Our target is an acylphosphatase from an unclassified member of the Chloroflexota. The site is an exposed edge of its beta sheet, together with the neighbouring helix.

Here is the target: MPELAYLTATVHGHVKGVYYRAFTSRLAKSLGLRGYVRNLREMNAVQIHAEGPKEKLEELVSQLEVGPPESVVEQIDIDWSAFTGQFSNFEVRS

And here is our starting minibinder, 73 residues long: DEEIERRIREAAELAKARSRESGSPRRIIILRIPEPSPETGEMQIRLIVVYVDATTDENGEIEFEVTVRSAIQ

Predicted structure:
Amino acid sequence: MPELAYLTATVHGHVKGVYYRAFTSRLAKSLGLRGYVRNLREMNAVQIHAEGPKEKLEELVSQLEVGPPESVVEQIDIDWSAFTGQFSNFEVRS
Amino acid sequence: DEEIERRIREAAELAKARSRESGSPRRIIILRIPEPSPETGEMQIRLIVVYVDATTDENGEIEFEVTVRSAIQ
């Protein structure tokens, strides 16, 4: 059984209005991860909540560091926590 | 340099504060710093990764270990 985990990532930079959420959703689904991604209203940031195998979550972070072509990632804040199993899919939230 | 060191200190202190709030045992801050290559002059990205690990000692006190790594992406 793979080690399961919960990850919260906050990605700061020029990341709103550049399809960052769509990029994240496609990537997370391809990795078999569940959770959601949303823009943060009061800052230039996108926040990701993801659960699944830890190795796949690490791969997600690796690609979030780069982001889609029009994005500029300046900083990523990562919080690891225990798997909850609360999500049934991966979705984009407003 | 002095600006980068300031950003690292700020990242570490913010991560400690958030770790106290959440109880998370590990927080990671990745800074992506554009800079010209010393070898070619072309723009490259220096990654500075700040790891903040929290442990609770026998007395219930939270201890933080801060590790910083740097690499070119």

The binder's first strand pairs with the target strand running from Val73 to Trp80, with the target's Lys54, Val61 and Glu65 alongside. All the structures and binding effects we will discuss are computed, not measured.

## Mutant 1: position 32

We begin by changing arginine 32 to tyrosine in the pairing strand. The arginine lies against the target's Glu65, Val73 and Glu74, hydrogen bonding to their backbones. Predicted binding goes up, and this becomes the working design.

Tyrosine keeps the backbone pairing, hydrogen bonds to Glu65 and extends the packing to the target's Gln75 and Ile76. That broader contact probably outweighs the binder's lost hydrogen bonds to target Trp80.

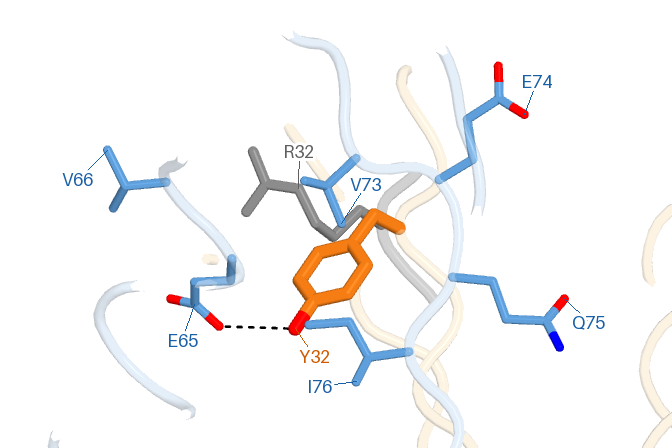
Arginine 32 to tyrosine, with the old side chain gray, the new one orange, and target residues including Glu65 and Ile76 blue. In every panel, a dashed line is a polar contact in that particular model; a bond that most other predictions lack is treated as absent in the text.

## Mutant 2: positions 28, 29 and 31

Next come isoleucine 28 to leucine, isoleucine 29 to histidine and leucine 31 to valine. Ile28 pairs with target Ile78; the others touch target Gln75, and Ile29 also reaches Asp77. Engagement likely fades sharply.

No reliable binding arrangement emerges. Losing two strand-favoring isoleucines may undermine the pairing, though we cannot separate the changes.

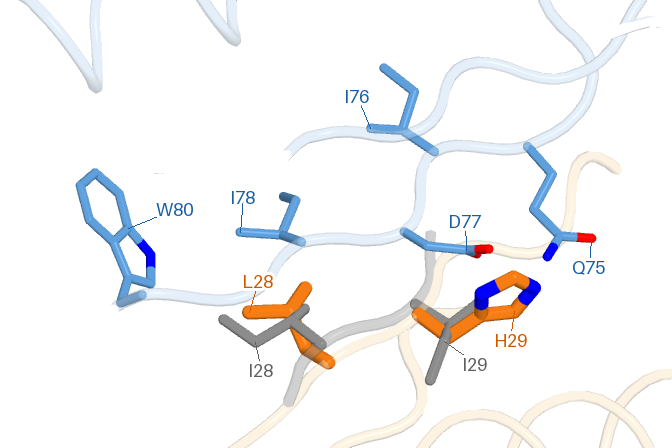
Isoleucine 28 to leucine and isoleucine 29 to histidine, overlaid on the earlier pose beside target Gln75, Asp77 and Ile78.

## Mutant 3: positions 27, 30 and 31

Now take arginine 27 to glutamine, isoleucine 30 to alanine and leucine 31 to phenylalanine. The originals contact the target's Asp79, Ile78 and Gln75, respectively. Built into the working design, these changes greatly loosen modelled binding.

The binder's placement becomes uncertain, plausibly because it gives up a salt bridge and hydrophobic bulk at position 30 together.

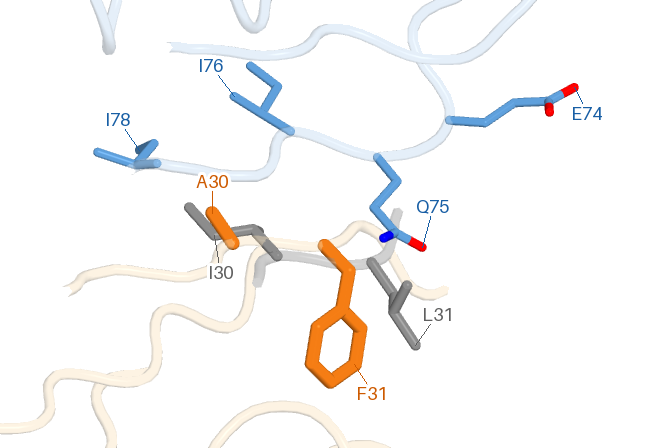
Isoleucine 30 to alanine and leucine 31 to phenylalanine, near target Gln75, Ile76 and Ile78.

## Mutant 4: positions 26, 27 and 30

Here we have arginine 26 to tyrosine, arginine 27 to lysine and isoleucine 30 to valine. On the target, the first grazes Asp79 and Trp80, the second forms a salt bridge with Asp79, and the third rests against Ile78. The combination badly hurts predicted binding.

Tyrosine remains peripheral, lysine keeps the bridge, and binder Arg18 gains another with target Asp77. But the shorter valine no longer reaches Ile78, which may explain the loss.

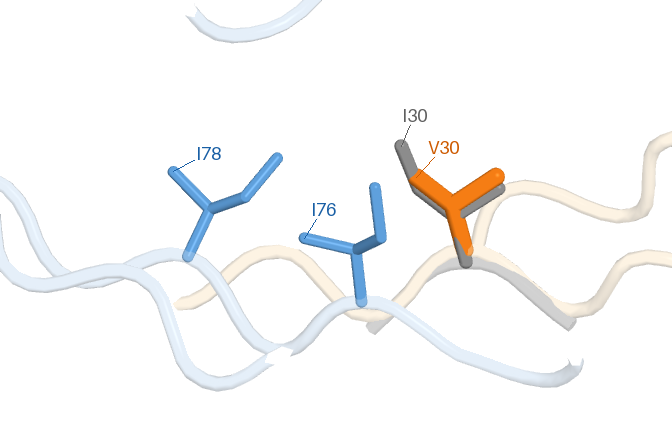
Isoleucine 30 to valine, beside target Ile76 and Ile78.

## Mutant 5: positions 27, 30 and 32

Consider arginine 27 to asparagine, isoleucine 30 to lysine and tyrosine 32 to lysine. These positions meet the target's Asp79, Ile78 and the patch around Val73. Our calculations indicate that this strongly disfavors complex formation.

We get no dependable structure, but putting charges against nonpolar surface is probably costly.

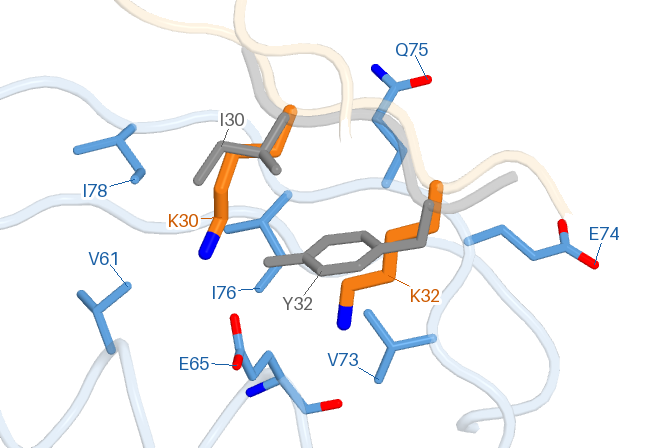
Tyrosine 32 to lysine and isoleucine 30 to lysine, superimposed on the earlier pose near target Glu65, Val73 and Ile78.

## Mutant 6: positions 7, 24 and 73

Outside the strand, we try arginine 7 to aspartate, serine 24 to threonine and glutamine 73 to threonine. Arg7 skims target Glu74 and Gln75, while loop residues Ser24 and Gln73 hydrogen bond to target Asp79 and Glu65. The set appears detrimental to predicted binding.

Neither threonine keeps its predecessor's hydrogen bond, a likely cause, and the aspartate makes no lasting contact.

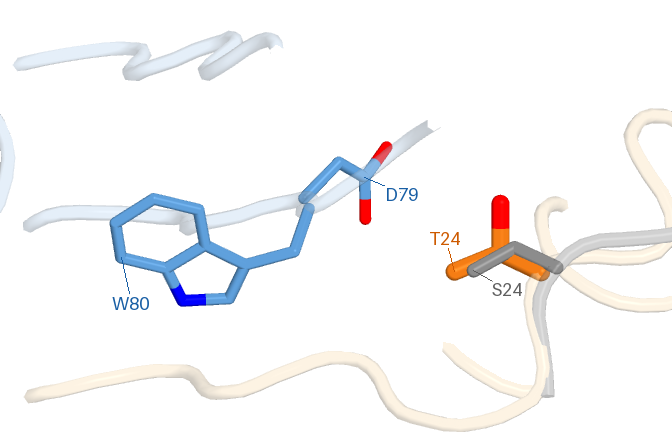
Serine 24 to threonine, beside target Asp79 and Trp80.

## Mutant 7: position 29

What about isoleucine 29 to glutamate? The isoleucine lies across the target's Gln75 and Asp77. Computed binding falls far below that of the working design.

The complex cannot be modelled with confidence. Glutamate may repel Asp77, and it is also less suited to a strand.

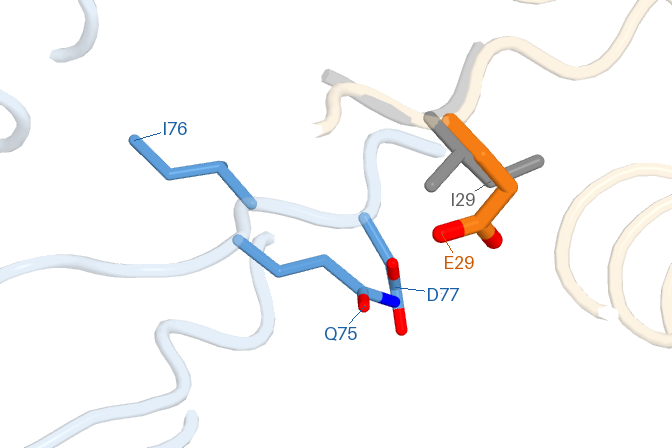
Isoleucine 29 to glutamate, placed on the earlier pose beside target Gln75, Ile76 and Asp77.

## Mutant 8: positions 1, 18 and 51

This mutant combines aspartate 1 to serine at the terminus, arginine 18 to lysine in the helix and tyrosine 51 to glutamine in the second strand. None of the originals steadily touches the target. Engagement likely intensifies, and we carry all three forward.

The new residues also stay off the interface. Binder Ser24 and Arg26 regain hydrogen bonds to target Trp80, and Arg26 packs against it, while Ile30 loses its packing with target Ile78. Any effect seems indirect.

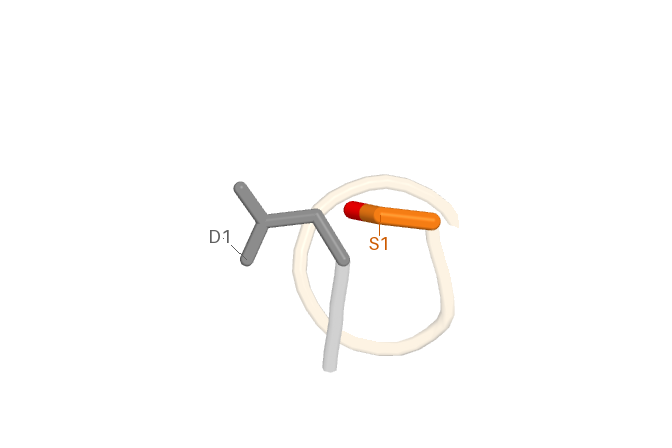
Aspartate 1 to serine, with no target residue near enough to draw.

## Mutant 9: position 32

Now we change tyrosine 32 to phenylalanine. The tyrosine covers the target's Val73 through Ile76 and hydrogen bonds to Glu65. This markedly tightens modelled binding and joins the working design.

That hydrogen bond disappears, but the ring's packing and the backbone pairing remain, and binder Ile30 gains packing against target Ile76. The patch apparently prefers a plain hydrophobic ring, perhaps because a hydroxyl is costly to take out of water.

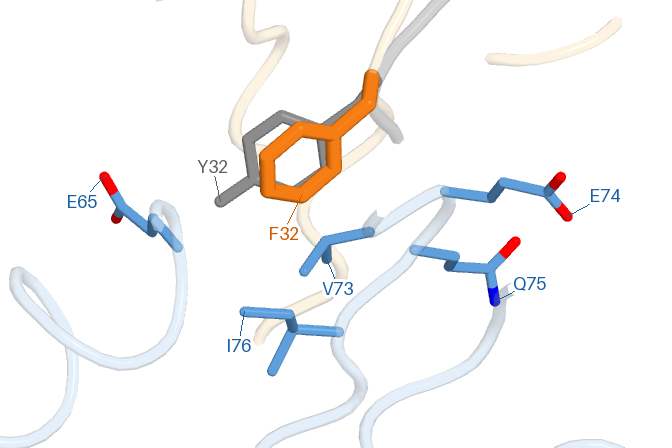
Tyrosine 32 to phenylalanine, against target Glu65 and Val73 through Ile76.

## Mutant 10: positions 25, 26 and 32

Next are proline 25 to threonine, arginine 26 to histidine and phenylalanine 32 to arginine. Pro25 brushes target Trp80, Arg26 pairs with it, and Phe32 covers the target's Val73 patch. Together they hurt predicted binding.

Histidine keeps the Trp80 contacts, while threonine has none. Arginine misses target Gln75 and Ile76, and binder Ile30 also stops packing against Ile76, so reduced packing is a plausible cause.

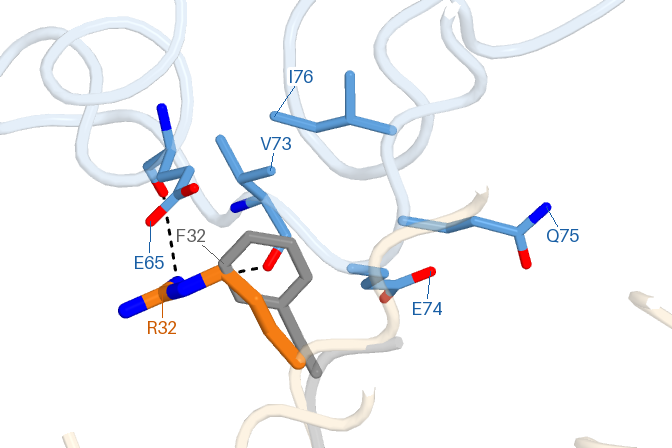
Phenylalanine 32 to arginine, near target Glu65, Val73 and Ile76.

## Mutant 11: position 30

Take isoleucine 30 to histidine alone. The isoleucine nestles against the target's Ile76 and Ile78. By our calculations, complex formation is strongly disfavored.

Histidine keeps the backbone pairing and Ile78 contact and adds a hydrogen bond to target Glu65, but loses packing against Ile76. A polar bond seems a poor substitute for hydrophobic fit here.

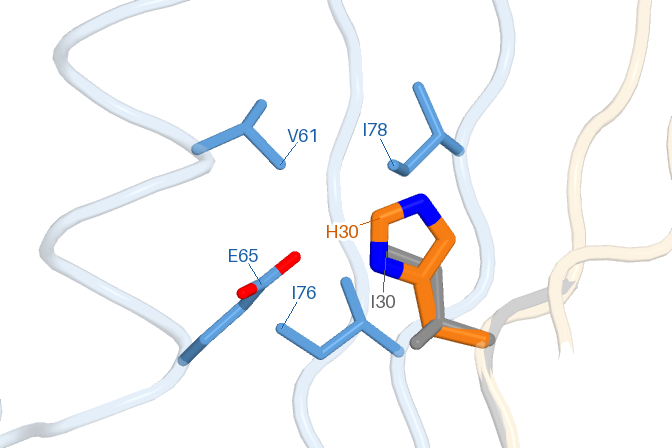
Isoleucine 30 to histidine, among target Val61, Glu65, Ile76 and Ile78.

## Mutant 12: positions 27, 32 and 45

We turn to arginine 27 to proline, phenylalanine 32 to leucine and isoleucine 45 to threonine. Arg27 bridges to target Asp79, Phe32 covers the target's Val73 patch, and Ile45 sits off the interface. The set appears inconsequential for predicted binding, so the working design stays.

Leucine keeps most of the ring's contacts, suggesting another hydrophobic residue can serve. The salt bridge and hydrogen bonds to target Trp80 go, perhaps offset by binder Arg26 no longer sitting near the target's like-charged Lys54.

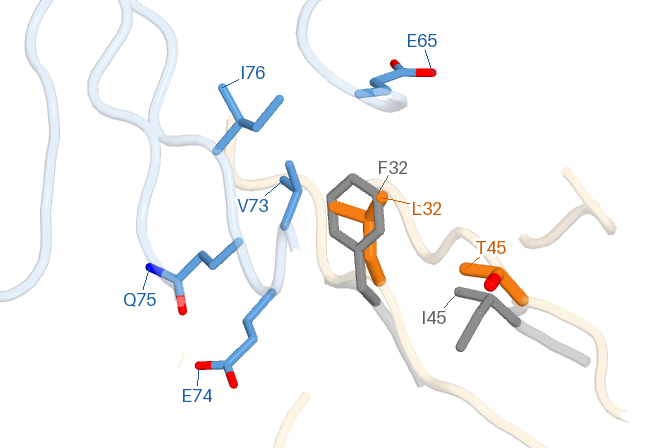
Phenylalanine 32 to leucine and isoleucine 45 to threonine, with target Glu65 and Val73 through Ile76.

## Mutant 13: positions 22, 26 and 47

Here are serine 22 to aspartate, arginine 26 to glycine and leucine 47 to phenylalanine. Arg26 pairs with and leans on target Trp80, while Ser22 and Leu47 just graze target Asp79 and Glu65. Predicted binding drops steeply.

Glycine loses the Trp80 contacts, binder Ser24 loses its hydrogen bonds, and Ile28 slips off target Ile78. Added flexibility may fray this end, and an aspartate near Asp79 could add repulsion.

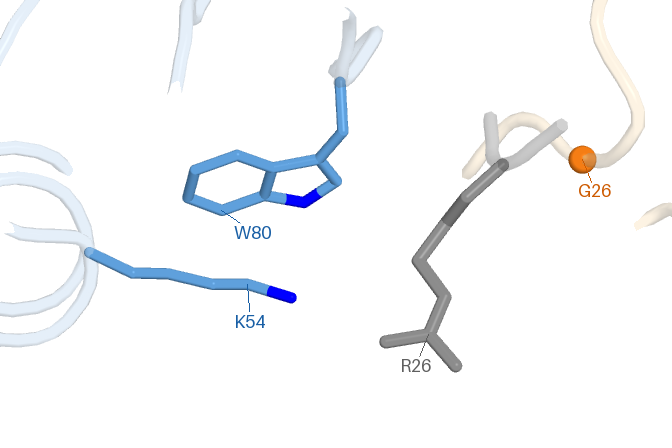
Arginine 26 to glycine, near target Lys54 and Trp80.

## Mutant 14: positions 26, 31 and 73

Now consider arginine 26 to methionine, leucine 31 to tyrosine and glutamine 73 to leucine. The originals touch the target's Trp80, Gln75 and Glu65, respectively. Engagement likely fades a great deal.

The binder shifts: tyrosine takes over much of Phe32's patch, methionine meets target Asp79, and the new leucine has no stable contact. The extra ring may pull the strand out of register.

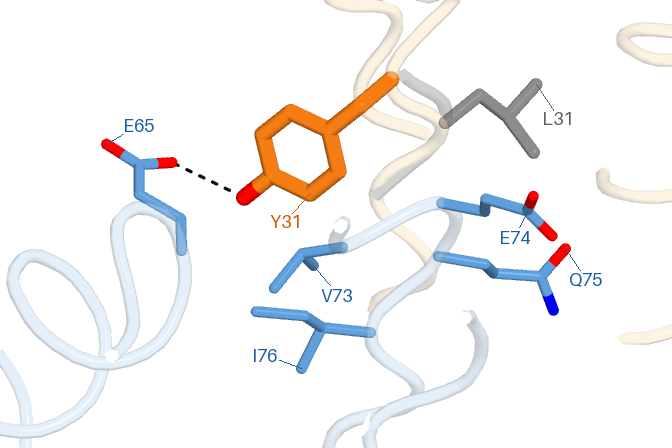
Leucine 31 to tyrosine, with target Glu65 and Val73 through Ile76.

## Mutant 15: position 24

In the loop, we change serine 24 to methionine. Serine hydrogen bonds to the target's Asp79 and the backbone of Trp80. This loosens modelled binding.

Methionine merely rests against Asp79. Since threonine also lost the Asp79 bond, the position seems to need a small, precisely placed hydroxyl.

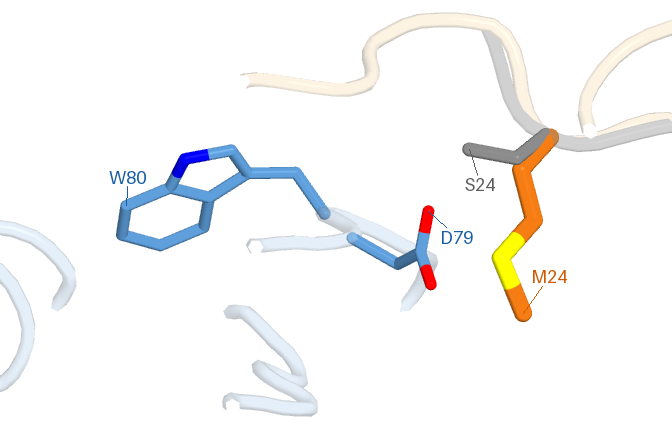
Serine 24 to methionine, beside target Asp79 and Trp80.

## Mutant 16: position 73

At the binder's tail, we try glutamine 73 to tyrosine. Glutamine hydrogen bonds to the backbone of target Glu65. The change hurts computed binding.

Tyrosine lies against target Val66 instead, which apparently does not repay the lost bond.

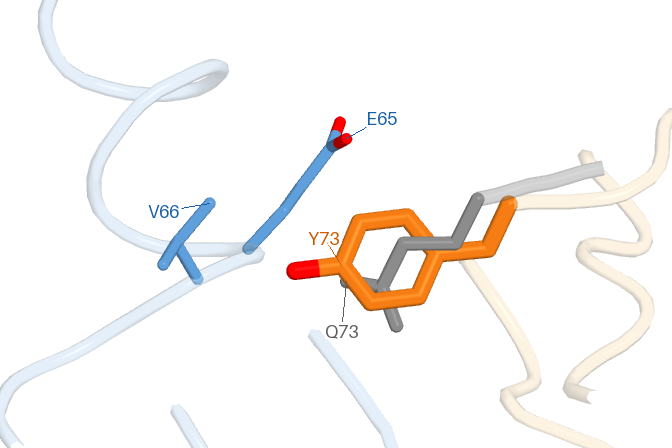
Glutamine 73 to tyrosine, beside target Glu65 and Val66.

## Mutant 17: positions 26, 29 and 32

Take arginine 26 to glutamate, isoleucine 29 to valine and phenylalanine 32 to arginine. These positions meet the target's Trp80, Gln75 and Val73 patch. Our calculations show complex formation heavily disfavored.

Glutamate and valine keep those contacts, but arginine packs less broadly than the ring, and binder Ile30 loses packing against target Ile76. That probably contributes, though the contacts do not clearly explain so large a drop.

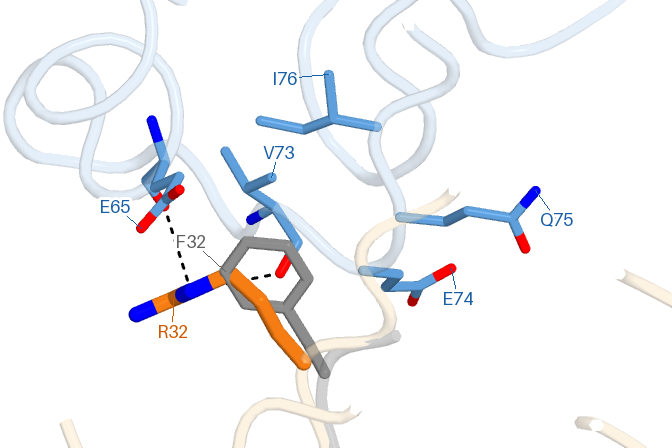
Phenylalanine 32 to arginine, beside target Glu65, Val73 and Glu74.

## Mutant 18: positions 32, 36 and 43

Here phenylalanine 32 to arginine accompanies proline 36 to arginine and methionine 43 to leucine. Of these strand residues, only Phe32 steadily touches the target, around Val73. The combination appears highly detrimental to predicted binding.

Arg32 hydrogen bonds to the target backbone, but packing against target Ile76 again disappears, a likely cost. The other new residues stay off the interface, though they could affect the fold.

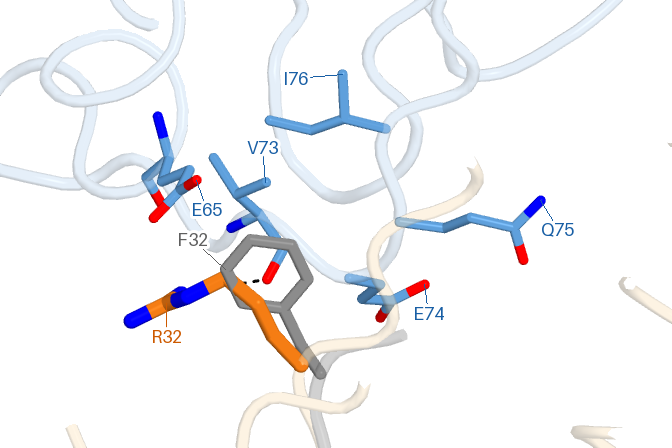
Phenylalanine 32 to arginine, facing target Glu65 and Val73 through Ile76.

## What this target wants

The best design overall is mutant 9, predicted to bind far better than the start, with a confidently modelled interface. It carries aspartate 1 to serine, arginine 18 to lysine, arginine 32 to phenylalanine and tyrosine 51 to glutamine.

Here is its sequence: SEEIERRIREAAELAKAKSRESGSPRRIIILFIPEPSPETGEMQIRLIVVQVDATTDENGEIEFEVTVRSAIQ

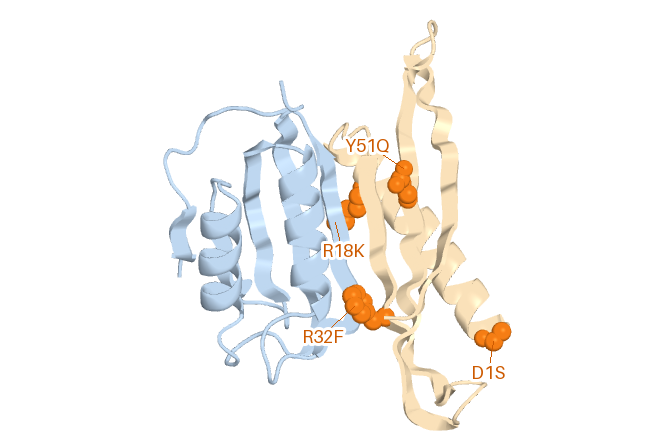
The final complex, with the target pale blue, the binder pale orange and side chains that differ from the start as orange spheres.

The predictions favor a binder strand whose positions 26, 28, 30 and 32 pair with the backbone of the target's Trp80, Ile78, Ile76 and Glu74. The clearest side-chain preferences are hydrophobic: isoleucine at 30 and phenylalanine at 32, where leucine may also serve. They also favor keeping isoleucine at 29 and, on evidence from combined changes only, Ile28 and Leu31. At the edges, they favor hydrogen bonds from the binder's Ser24 and Gln73, while the salt bridge from Arg27 appears dispensable in at least one combination.

They argue against charged or polar residues at binder positions 29 and 30, arginine at 32 and a bulky residue at 24. More tentatively, they discourage a smaller side chain at 30, glycine at 26 and an aromatic ring at 31.